Mutational analysis of a nanobody designed against a DUF2844 protein

The target is a DUF2844 domain-containing protein from Burkholderia pyrrocinia.

Target sequence: MRISYLCRAAIIAVLAHASASHAHLGGNVSSVNTDQSVLRATRMTESAQRYTIHQMTLPRGTLVREYVSPAGVVFGVSWHGPVMPNLKQILGSYSTEAGNGAKAFREKYPGLGPVLVANSNLSMVTAGHMGGYVGHAFLRQSMPAGVTGRDIK

Starting nanobody, numbered sequentially rather than by an antibody scheme: QVQLQESGGGVVGPGGSLRLACAFSGRTSGIFLIAWFRQTPGEERDFVAAIFLYSDITSYGDFVEGRFTITRDNAKNTVNLQMNFLKPEDTADYYCAAINVSGGRPTAAYWGQGTQVTVSS

All structures and binding effects described here are computed predictions, and none has been measured.

The first variant, F32A in CDR1, is predicted to bind worse than the starting design. The binder's Phe32 rests against target Leu116, which alanine hardly reaches, and binder Val101 also loses contact with that leucine. The smaller side chain probably leaves this hydrophobic spot less well covered. The starting design remains the current lead.

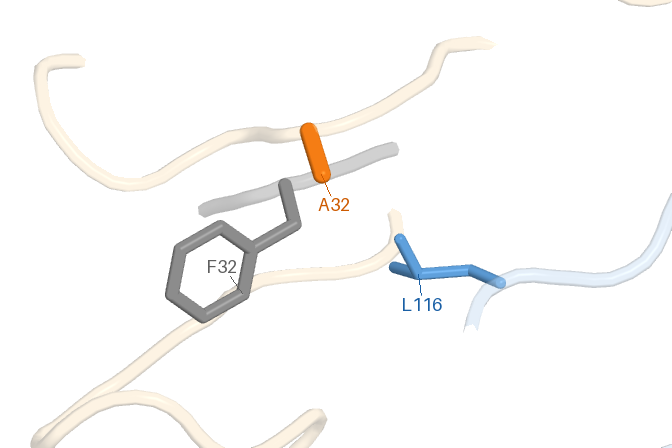
F32A beside target Leu116, with the old side chain in gray, the new one in orange and the target in blue. Throughout, dashed lines are the polar contacts of just the one model drawn; some don't hold up in repeat predictions, and the text doesn't count them.

With G104D in CDR3, predicted binding is weaker. The binder's Gly104 forms a backbone hydrogen bond with target Ala118, whereas aspartate bonds to the backbone of target Asn119 and Ser120. Binder Ile99 and Val101 lose contact with target Phe105 and Ala118, respectively, suggesting that the shifted pairing costs the loop some hydrophobic packing.

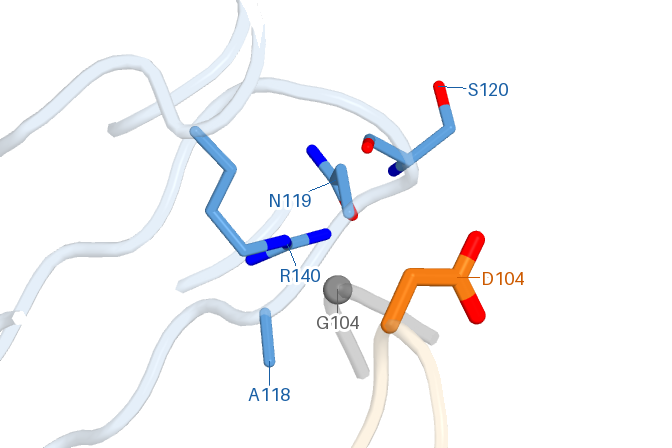
G104D with target Ala118, Asn119 and Ser120, the earlier binder superimposed on the new pose.

Y54E in CDR2 is predicted to bind better. Tyrosine makes only a backbone hydrogen bond with target Arg150. Glutamate keeps it and also engages the target through a salt bridge with Arg140, a hydrogen bond to Ser123 and contact with Phe138. A carboxylate appears well matched to these basic and polar neighbours, and this variant becomes the current lead.

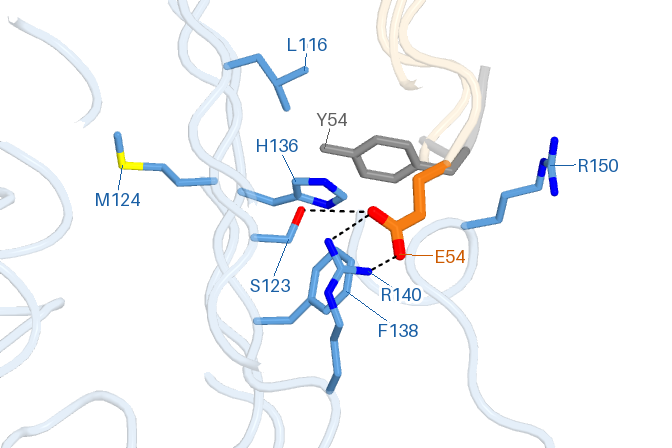
Y54E among target Ser123, Phe138, Arg140 and Arg150.

At the adjacent position, S55R makes the modelled interaction much weaker. Serine only brushes the target, while arginine lies against target His136 and Lys153 and bonds to the backbone of Ile152. Meanwhile, binder Glu54 loses its contacts with target Ser123 and Phe138. The long, positive side chain may both unsettle its neighbour and sit poorly beside a lysine.

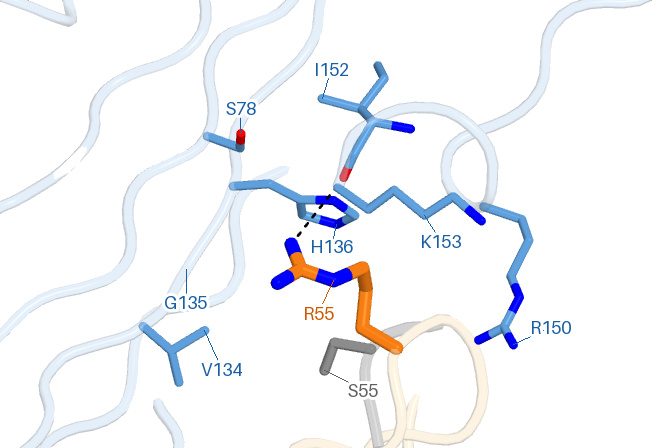
S55R with target His136, Ile152 and Lys153, the earlier binder superimposed on the new pose.

The CDR3 variant T107F is inferior to the current lead by the score. Threonine grazes target Lys108, and the replacement makes a backbone hydrogen bond to target Tyr109. The ring finds no steady packing partner, though the contacts do not clearly explain the decline.

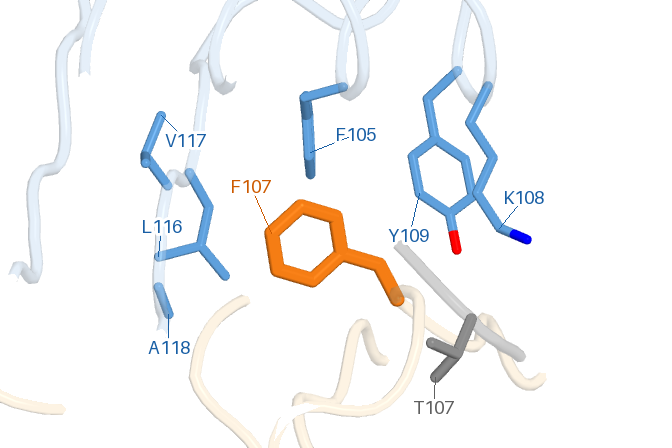
T107F near target Phe105, Lys108 and Tyr109.

Predicted binding is also weaker with P106Y in CDR3. The binder's proline nestles among target Ala104, Phe105, Lys108 and Tyr109, but tyrosine makes no lasting contact. The backbone bond between binder Gly104 and target Ala118 disappears too, so proline probably shapes the loop as well as fitting against the target helix.

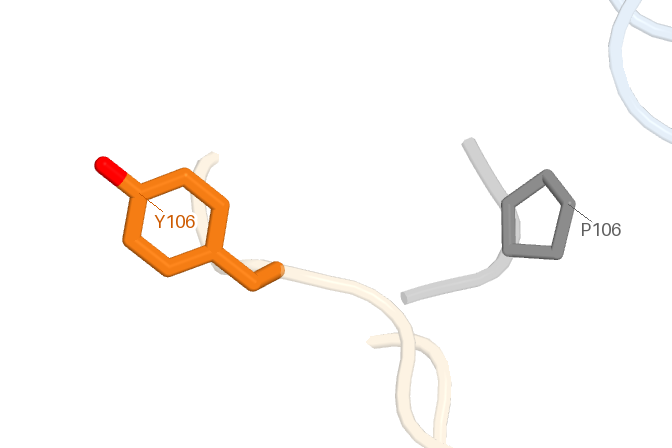
P106Y, with the earlier binder superimposed on the new pose.

With S59I in CDR2, the modelled interaction gets stronger. Serine contacts target Pro114, whereas isoleucine reaches Ala127 on a target strand. CDR1 contacts also change, as binder Ile31 replaces Phe32 against target Leu116 and Ala118, and binder Leu33 meets target Pro114. A branched hydrocarbon plausibly suits this nonpolar surface better than a hydroxyl. The current lead is now Y54E/S59I.

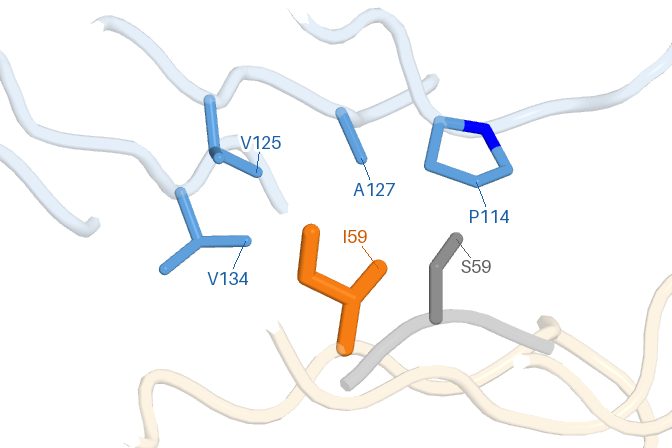
S59I beside target Pro114, Val125, Ala127 and Val134.

P106T is predicted to bind far worse. The variant yields no reliable pose, so it is unclear what replaces the proline's contacts with the target helix and Tyr109. Together with the tyrosine result, this suggests that the compact, rigid ring is hard to substitute.

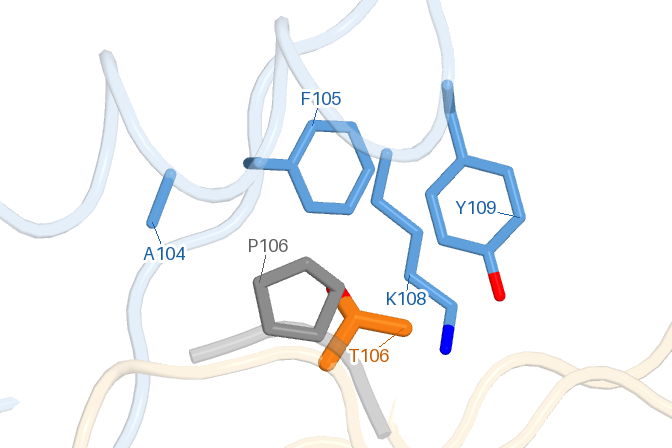
P106T with target Ala104, Phe105, Lys108 and Tyr109.

S102R in CDR3 leaves predicted binding essentially unchanged. Serine makes only glancing contact with target Ala118, and arginine finds no steady partner, so this side chain probably contributes little to the interface. The mutation is not carried forward.

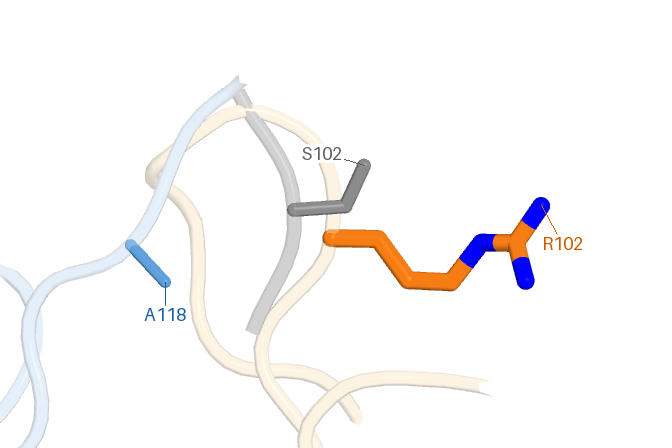
S102R near target Ala118.

The variant G104F is superior by the score. Phenylalanine preserves glycine's backbone bond with target Ala118 and adds packing against target Glu97, Val117, Ala118, Asn119 and Leu122. Unlike aspartate at this position, it covers a partly hydrophobic patch without shifting the backbone pairing, which likely explains the gain. The current lead becomes Y54E/S59I/G104F.

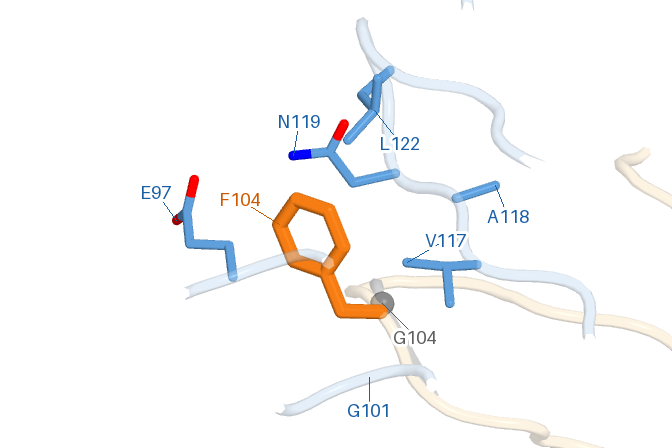
G104F among target Glu97, Val117, Ala118, Asn119 and Leu122.

Predicted binding is much weaker with A109P, near the end of CDR3. Both alanine and proline lie against target Tyr109, but binder Phe52 and Ser55 lose target Phe138, and binder Phe47 loses target Gly113. Proline restricts the backbone and removes an amide hydrogen, which may alter how the whole binder sits.

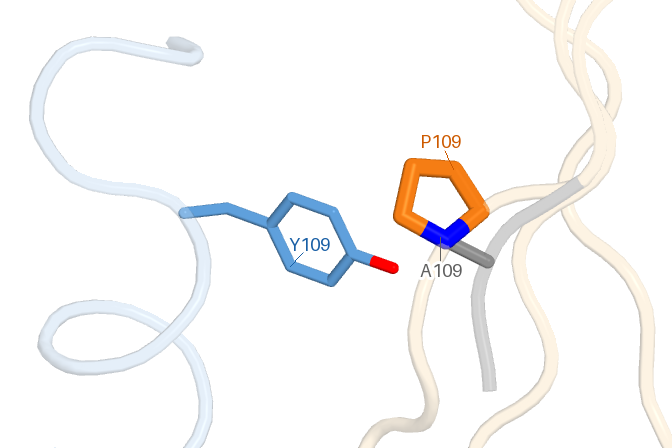
A109P beside target Tyr109.

The reversion I59S is predicted to bind worse than the current lead. Isoleucine here spans target Pro114 and Ala127, while serine retains only Pro114. Binder Phe52 and Glu54 also lose their contacts with target Ser123, although some contacts form elsewhere. Both directions of this exchange thus favor isoleucine, which stays.

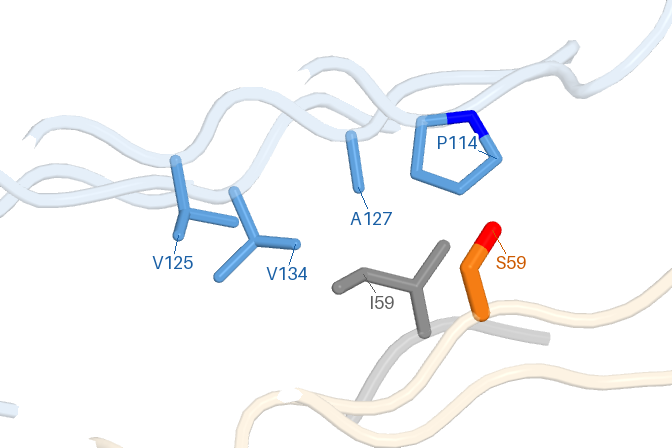
I59S with target Pro114, Val125, Ala127 and Val134.

With I99L in CDR3, the modelled interaction gets far weaker. Both isomers touch target Phe105 and Tyr109, so the local contacts do not explain the size of the effect. Binder Ile31 loses target Leu116 and Ala118, hinting that a change in side-chain branching can disturb the neighbouring CDR1.

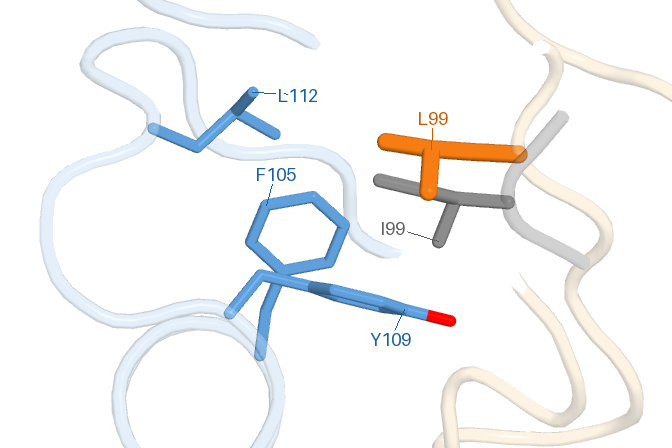
I99L near target Phe105, Tyr109 and Leu112.

I57F in CDR2 is predicted to bind about as well as the current lead. Either side chain covers target Val125, Gly135 and His136. The strand surface seems to accept both hydrophobic shapes, but the ring reaches no new partner, and isoleucine is retained.

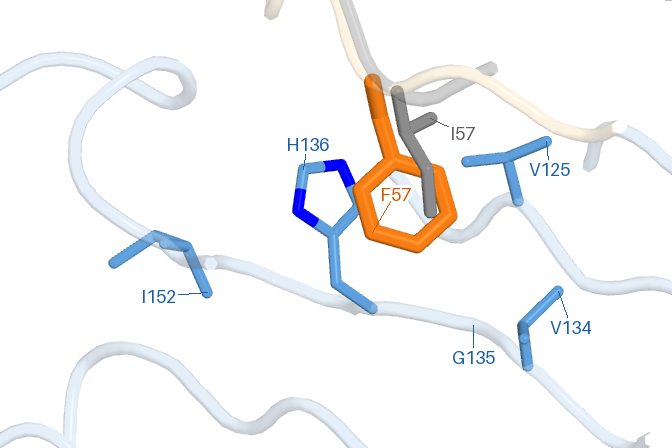
I57F against target Val125, Gly135 and His136.

F52D, also in CDR2, is far inferior by the score. Phenylalanine lies across target Leu116, Ser123, Val125 and Phe138, of which aspartate keeps only Val125. Binder Glu54 also loses its hydrogen bond to target Ser123. Lost packing and the cost of placing a charge on a largely nonpolar surface probably both contribute.

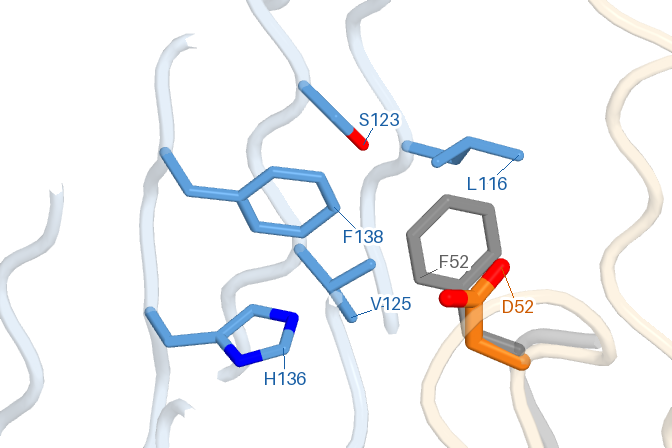
F52D among target Leu116, Ser123, Val125 and Phe138.

T107L in CDR3 is predicted to bind much worse. Neither threonine nor leucine contacts the target consistently, yet binder Phe52 loses target Ser123 and Phe138, and binder Glu54 loses its packing against target Arg140. The effect appears indirect, and the contacts do not reveal its cause.

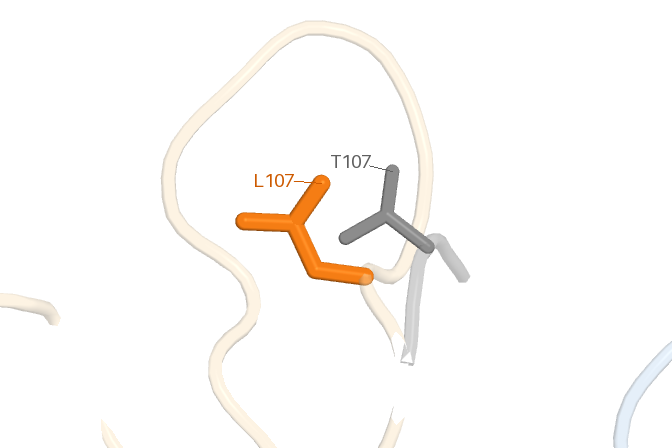
Close-up of T107L in the binder's CDR3.

The best design overall is Y54E/S59I/G104F. It is predicted to bind far better than the starting nanobody, and its interface is modelled with confidence.

Final sequence: QVQLQESGGGVVGPGGSLRLACAFSGRTSGIFLIAWFRQTPGEERDFVAAIFLESDITIYGDFVEGRFTITRDNAKNTVNLQMNFLKPEDTADYYCAAINVSGFRPTAAYWGQGTQVTVSS

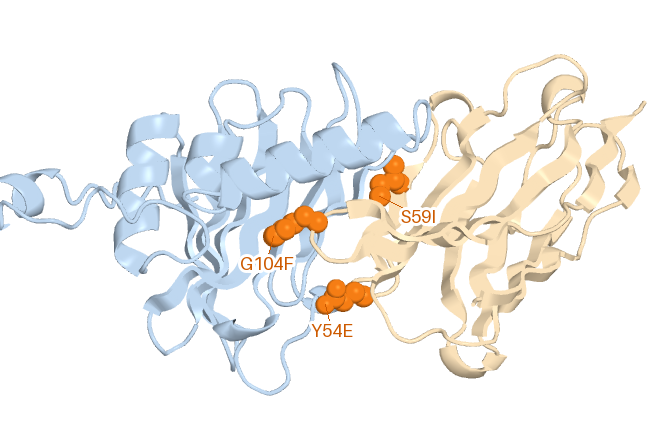
The final complex, with the target in pale blue, the binder in pale orange and the Y54E/S59I/G104F side chains as orange spheres.

The predictions favor a binder that covers the target's strands with hydrophobic side chains. Binder Phe52 supplies a ring over target Leu116, Val125 and Phe138, position 57 accepts isoleucine or phenylalanine, and position 59 prefers isoleucine to serine beside target Pro114 and Ala127. Binder Ile31, Val101 and Phe104 gather around target Ala118, with Phe104 adding aromatic bulk while keeping the backbone pairing. Against target Phe105 and Tyr109, the favored binder residues are a beta-branched Ile99 and a rigid Pro106, while framework Phe37 and Phe47 cover target Leu112.

Polar contacts complete the modelled interface. Glutamate is favored at binder position 54, facing target Arg140 and Ser123, with a small serine beside it at 55. Binder Asp56 and Asp62 pair with target Arg150 and His129, respectively, although no variant tests them. The predictions argue against aspartate at binder positions 52 and 104, arginine at 55, alanine at 32, proline at 109 and large hydrophobic residues at 107. They also favor leaving Ile99 and Pro106 alone, since even an exchange of isomers in this loop can sharply weaken predicted binding.